# Varying a Minibinder Against a Chloroflexota O-Methyltransferase

A histidine sits on a helix of the target, a family 3 O-methyltransferase from Chloroflexota, offering a hydrogen-bonding ring among nonpolar neighbours. A 73-residue minibinder was varied against this site, with each design made from the best one so far, the current lead. All structures and effects on binding were computed rather than measured.

Target sequence: MEEIAPSIARYLDALVPERTGDMVIMEDYAKAHGFPIIGPSAGYFCYLMTRVMGARKVFELGSGYGYSTAWFARGVHENGGGVVHHTVWDSNLSNMARLHLKNMGYENIVVYHIGEAVETLRNTDDTFDIVFNDIDKSAYPDSLPVIKSKLKKGGMLIVDNILWHGRILDPSERSRDTEAIRVMIDMVRNDPEWIYSIVPLRDGLLLAYKQ

Starting binder: SKELVEKLVKEAKEAAAEYAKIIRNANISEEDKKRLLRYLEYMKDVQIFYIKRGQFENAQEVAVESYKIHANL

The predicted pose of the binder on its target:
Amino acid sequence: MEEIAPSIARYLDALVPERTGDMVIMEDYAKAHGFPIIGPSAGYFCYLMTRVMGARKVFELGSGYGYSTAWFARGVHENGGGVVHHTVWDSNLSNMARLHLKNMGYENIVVYHIGEAVETLRNTDDTFDIVFNDIDKSAYPDSLPVIKSKLKKGGMLIVDNILWHGRILDPSERSRDTEAIRVMIDMVRNDPEWIYSIVPLRDGLLLAYKQ
Amino acid sequence: SKELVEKLVKEAKEAAAEYAKIIRNANISEEDKKRLLRYLEYMKDVQIFYIKRGQFENAQEVAVESYKIHANL
């Protein structure tokens, strides 16, 4: 029981500047139906990091219906334009994202991929300022070498759900997902090319800066 | 107008209810039915949001996408 208390999480969400338009639709839907999104505080943090880095090229693995995409797209737009790659398995999620991001004015920033996220990244002939990883947790270890190869020197990897509802702290929690997260954390810790930190915001964000 | 918005919201709800019946009766897995019903519900909510904001072109685009969910079943 050593995760961030729900009262702290609600407080931090309340501090995020008011969202409007399609961001409200996405947040309301997620709350009403238990659809997983990074939420306002983690989303705003991703936007902050995009602005701090001056990032223009962002690749998302596991983009859902465009909530995190909207935060990255805002940062990229304000940095003078660029590209955010939205990647999901489900064409329905891709269609939802297209509707929202078009209405938000980001049609010319977002590129949409339907398919397996790691292979999509591997086959993309470009490198990125930020890679955001939110795929199935069991795939985290195998994704890391591909991500590293596509991340620019000085780029930032952001990995969601790294604290896994506190399960990461329980030695008896040996599920496939929990073990995969532990393995990926160790891979980052054992690679001197990463400067890293785990930020205990929402369900934990791993930040890994590629030297 | 208010009357137009109320009419369009009612029509969106009625269409979603009809499409839901088609999905429930489709010869697909229960997991796929659940996923498509969630998607349909989302599209209905988005359509209504656009209608209430007077964004009728966006609402119509959503209506077309909602139709496509069941047209392929």

At the start, the binder's second helix supplied most of the interface. Its Tyr42 hydrogen-bonded to that histidine, target His100. Toward one end of the helix, Arg35 formed a salt bridge with target Asp90, and toward the other, Tyr50 hydrogen-bonded to target Asp22. From the third helix, Glu61 paired with target Lys102 and Val62 rested on target Leu99.

## Y42M and R53L

According to the prediction, the Y42M and R53L variant bound the target far worse than the starting design. Binder Tyr42 had nestled among target Tyr29, Tyr65, Met96 and His100, whereas Arg53 had only grazed target Gly21. Losing the tyrosine's ring and hydroxyl seemed the likelier cause, but the changes came together and the variant could not be placed reliably. Neither was kept.

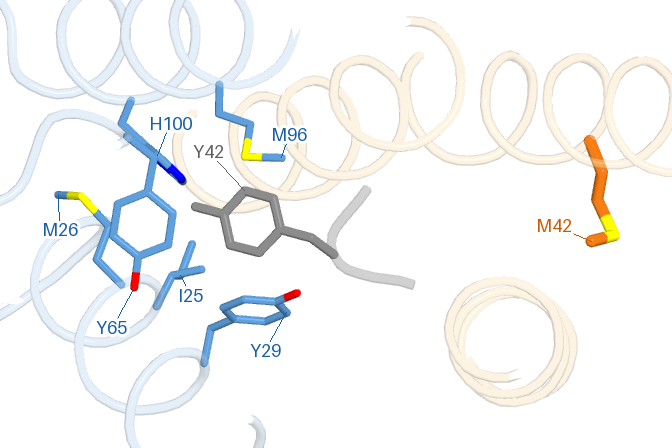
Y42M laid onto the earlier design's pose, with the old side chain gray, the new one orange, and target Ile25, Met26, Tyr29, Tyr65, Met96 and His100 blue. The close-ups each come from a single predicted structure, whose polar contacts are dashed; the description keeps to bonds found in a majority of the models.

## Y39N

Y39N rendered the binder far more potent in predicted binding, and this design became the current lead. On the second helix, Tyr39 had leaned on target Asn92 and Met96. Asn39 stayed against Asn92 and hydrogen-bonded to both it and target Asp90, suggesting that a compact amide suited this polar patch better than a bulky ring. Nearby, binder Arg35, Arg38 and Glu41 gained packing against target Trp89, Phe35 and His33, respectively, although some packing on target Leu99 and His100 was lost.

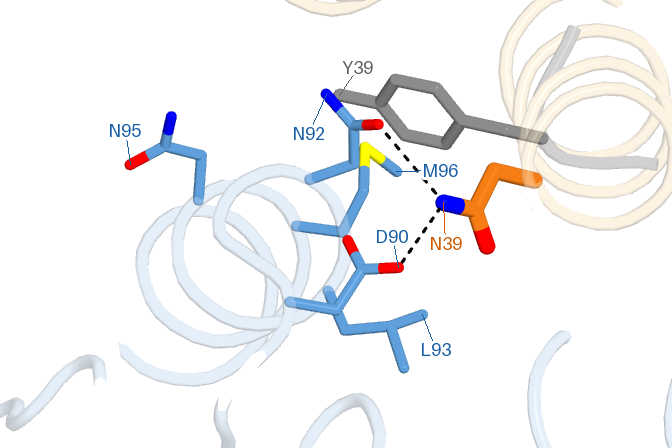
Y39N beside target Asp90, Asn92, Leu93, Asn95 and Met96.

## N39S and E41H

The computed binding outcome for N39S with E41H, relative to the current lead, was a large loss. Binder Asn39 had hydrogen-bonded to target Asp90 and Asn92, and binder Glu41 to target His33. Serine may have been too short, or histidine a poor substitute for a carboxylate, but no dependable structure emerged to support either idea. Both changes were dropped.

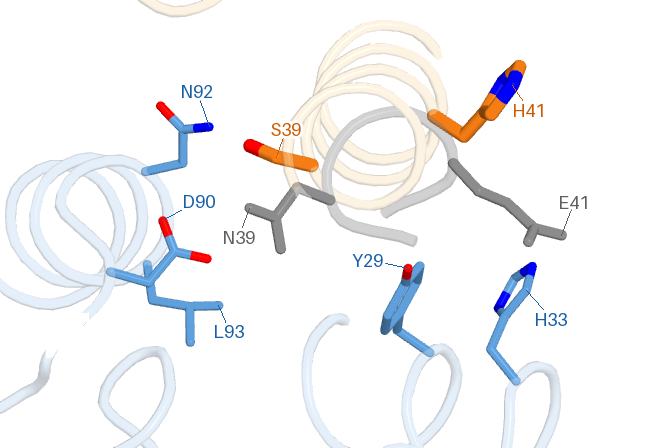
N39S and E41H with target Tyr29, His33, Asp90 and Asn92.

## V46L and V62I

The V46L and V62I variant was predicted to bind far worse than the current lead and was set aside. Val46, on the second helix, had touched target Ile25, Met96 and His100, while Val62 met the same methionine from the third. Enlarging both may have disturbed their shared packing, but the variant's placement was uncertain, and neither change could be blamed alone.

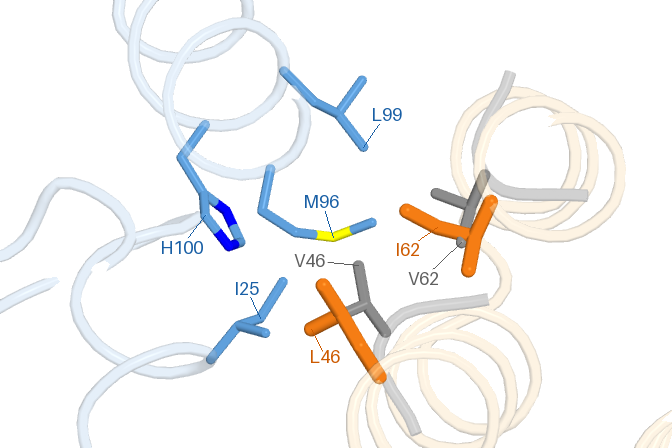
V46L and V62I with target Ile25, Met96, Leu99 and His100.

## D45V

D45V left the binder neither more nor less potent in modelled binding. On the second helix, Asp45 had lain against target Tyr29 and hydrogen-bonded to target His33. Valine kept the Tyr29 contact but could not form the bond, which therefore appeared dispensable. The current lead stood.

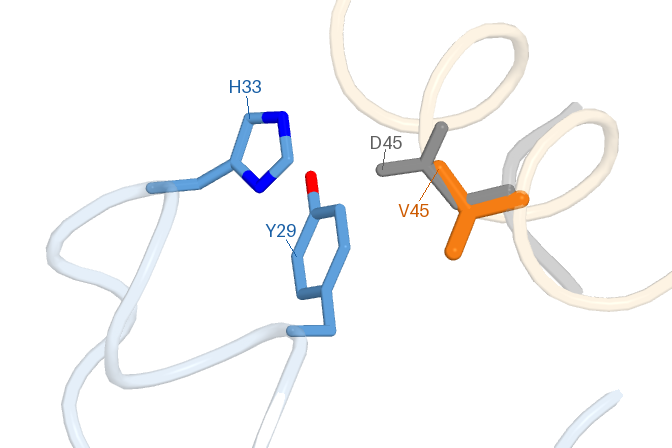
D45V beside target Tyr29 and His33.

## R38A and D45F

For R38A with D45F, the predicted outcome against the current lead was a gain, and both changes were carried forward. Binder Phe45 traded the aspartate's hydrogen bond for broader packing across target Ile25, Asp28, Tyr29 and His33. Binder Ala38 gave up the arginine's contact with target Phe35 and only brushed Tyr29. The ring's wider coverage may have helped, but so may removing a long, charged side chain.

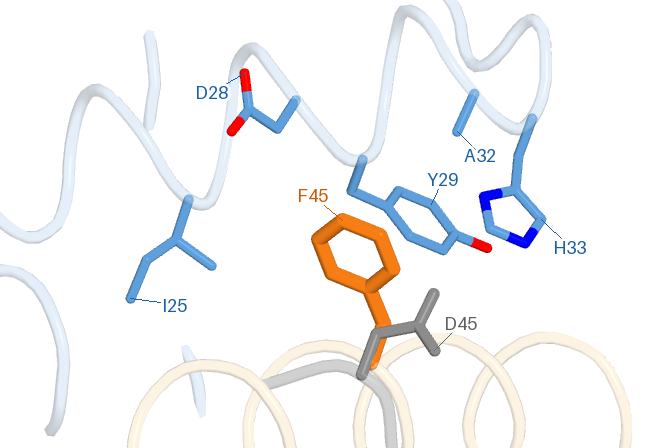
D45F with target Ile25, Asp28, Tyr29, Ala32 and His33.

## F49Q and E65L

According to the prediction, the F49Q and E65L variant bound better than the current lead, which it replaced. Binder Gln49 touched target Ile25, as phenylalanine had. On the third helix, Leu65 remained against target Asn95 without the glutamate's hydrogen bond.

These local contacts did little to explain the gain. Adjustments elsewhere may have contributed: binder Tyr50 acquired a hydrogen bond to target His100, and binder Arg53 reached Ile25, although the bonds from Asn39 to target Asn92 and from Glu41 to target His33 disappeared.

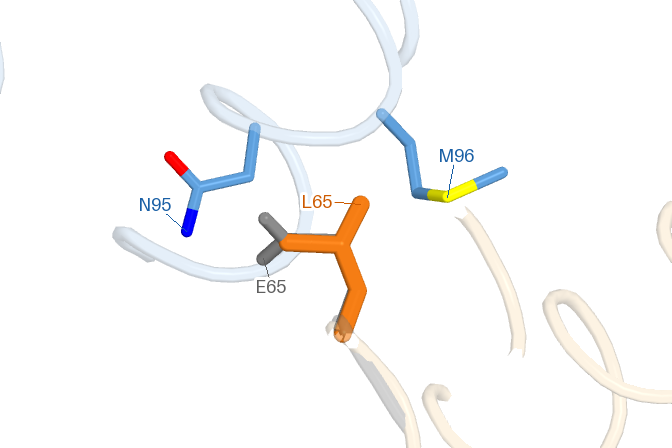
E65L beside target Asn95 and Met96.

## L65Y and I69L

L65Y and I69L together left predicted potency about the same. Tyrosine at binder position 65 lay against target Asn95 just as leucine had, and Leu69 settled onto target Asn92, which isoleucine had scarcely reached. A little more contact from the third helix apparently added nothing of note, and neither change was retained.

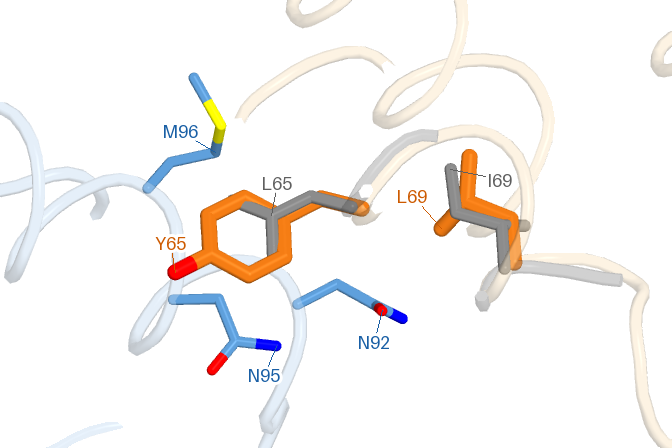
L65Y and I69L with target Asn92, Asn95 and Met96.

## L36M

The modelled binding outcome for L36M, compared with the current lead, was a wash. Leu36, on the second helix, had only skimmed target Asn92, and methionine found no lasting partner, consistent with a position at the margin of the interface. Leucine stayed.

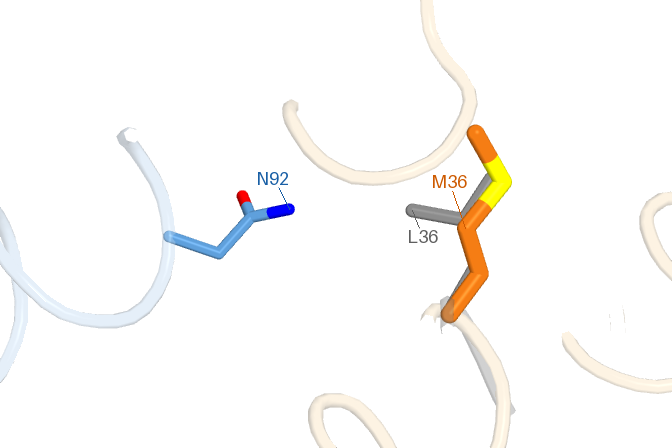
L36M near target Asn92.

## R35M and Y42F

The R35M and Y42F variant was computed to bind far worse than the current lead and was discarded. Binder Arg35 had rested on target Trp89 and paired with Asp90, whereas the uncharged methionine merely grazed that aspartate. Binder Phe42 preserved the packing against target Tyr29, Tyr65 and Met96 but lacked the hydroxyl that had bonded to His100. Ring packing thus seemed insufficient, though the loss could have come from the arginine, the hydroxyl or both.

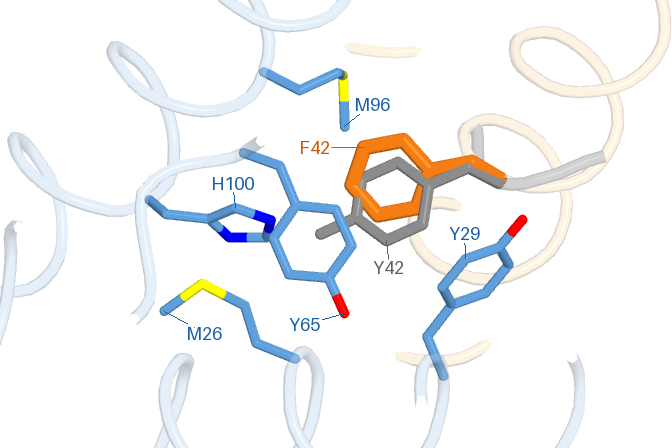
Y42F among target Met26, Tyr29, Tyr65, Met96 and His100.

## N27D and F45D

N27D with F45D made no appreciable difference to expected potency, so the current lead remained. Binder position 27, in a loop, had no stable target contact in either form. Restoring Asp45 exchanged the ring's broad packing for contact with target Tyr29 and a hydrogen bond to target His33. This cautioned against crediting the earlier gain from R38A and D45F to phenylalanine alone.

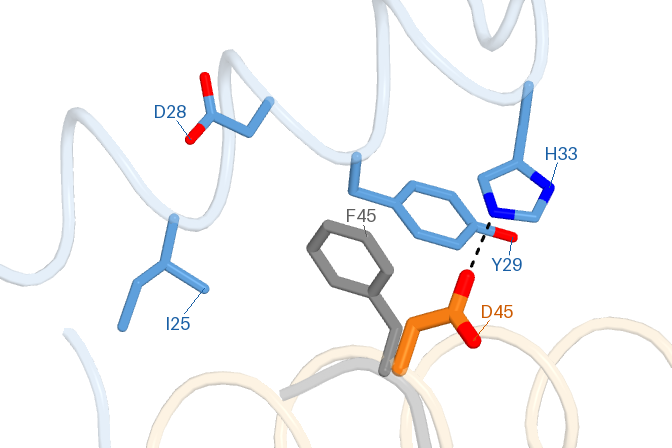
F45D with target Ile25, Asp28, Tyr29 and His33.

## E61W

For E61W, the predicted binding outcome was a draw with the current lead. Glutamate and tryptophan both touched target Leu99 from the third helix. The much larger indole found no additional partner, which may explain why it brought no advantage, and Glu61 was retained.

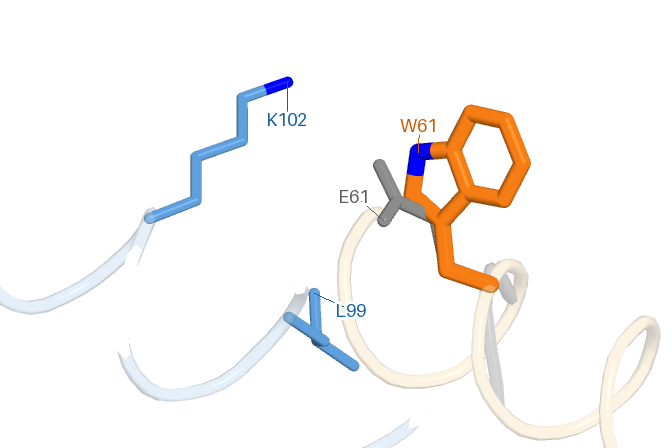
E61W beside target Leu99 and Lys102.

## V46T

According to the prediction, the V46T variant bound about as well as the current lead. Threonine, similar to valine in size and branching, held on to target Ile25 and Met96 but lost contact with His100. Preserving the shape probably made the new hydroxyl tolerable. The change was not adopted.

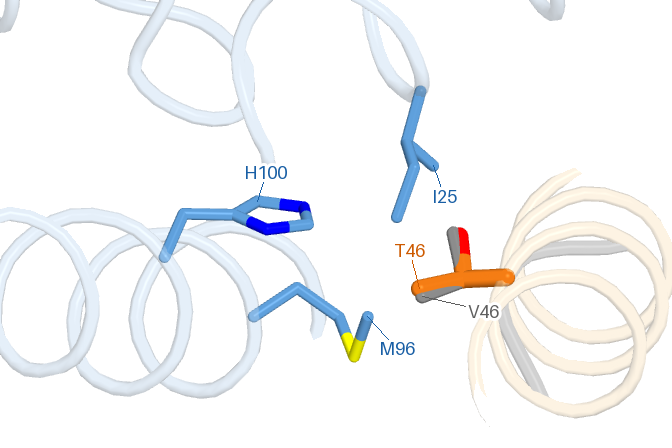
V46T with target Ile25, Met96 and His100.

## V46F and E61A

V46F with E61A rendered the binder neither stronger nor weaker in computed binding. Phe46 added target Asp22 and Met26 to the valine's partners, while Ala61 still reached target Leu99. However, binder Tyr50 lost its packing on target Ile25 and its bond to target His100, so gains and losses may have cancelled. The current lead stood, and the fit of this ring argued against bulk at position 46 as the sole cause of the loss with V46L and V62I.

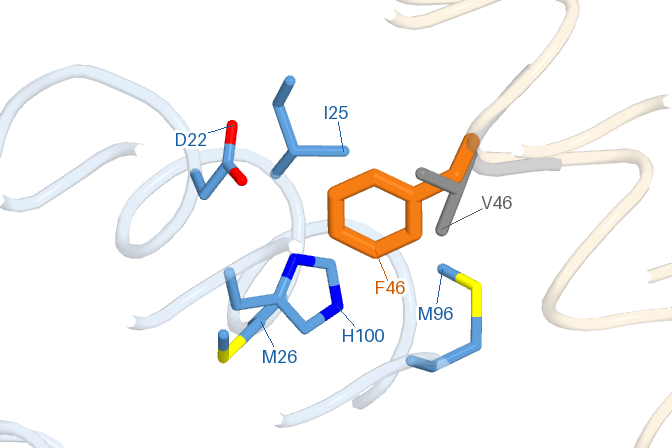
V46F among target Asp22, Ile25, Met26, Met96 and His100.

## F45Q and E61M

With the current lead as the comparison, the predicted outcome for F45Q and E61M was a wash. Binder Gln45 kept contact with target Tyr29 and His33 while giving up Ile25 and Asp28, and binder Met61 took over the contact with target Leu99. Both positions again appeared permissive, and neither change was kept.

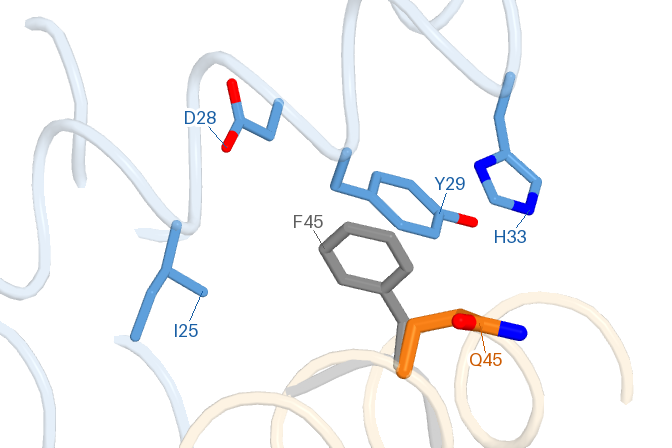
F45Q with target Ile25, Asp28, Tyr29 and His33.

## R38A, Y39N, D45F, F49Q and E65L together

The best design overall carried these five changes and was predicted to bind far better than the start, with a confidently modelled interface.

Final binder: SKELVEKLVKEAKEAAAEYAKIIRNANISEEDKKRLLANLEYMKFVQIQYIKRGQFENAQEVAVLSYKIHANL

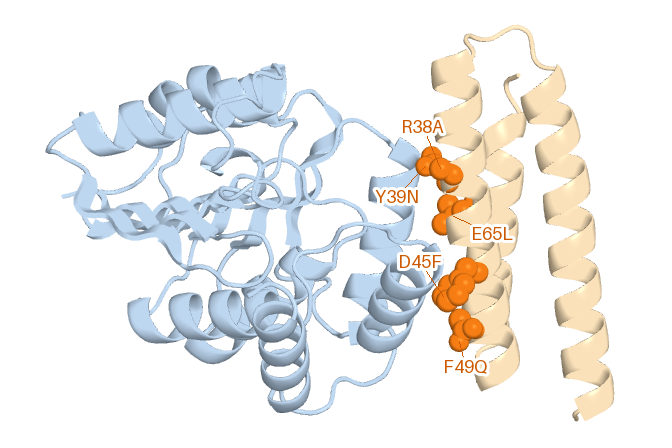
The final complex, with the target pale blue, the binder pale orange and side chains that differ from the start as orange spheres.

The predictions favored a binder whose second helix combined nonpolar packing with well-placed polar groups. The clearest preference was for asparagine over tyrosine at position 39, facing target Asp90 and Asn92. They also favored keeping Arg35 against target Trp89 and Asp90, and Tyr42 with its ring packed and its hydroxyl bonded to target His100, although that evidence came from paired changes. Binder Tyr50 bonded to target Asp22, His100 and Asn103 but was never varied.

Binder positions 45 and 61 accepted diverse side chains, position 46 accepted valine, threonine or phenylalanine, and Gln49 and Leu65 were favored as a pair. The combinations to avoid were those that replaced Tyr42 along with Arg35 or Arg53, put serine at 39 with histidine at 41, or put leucine at 46 with isoleucine at 62.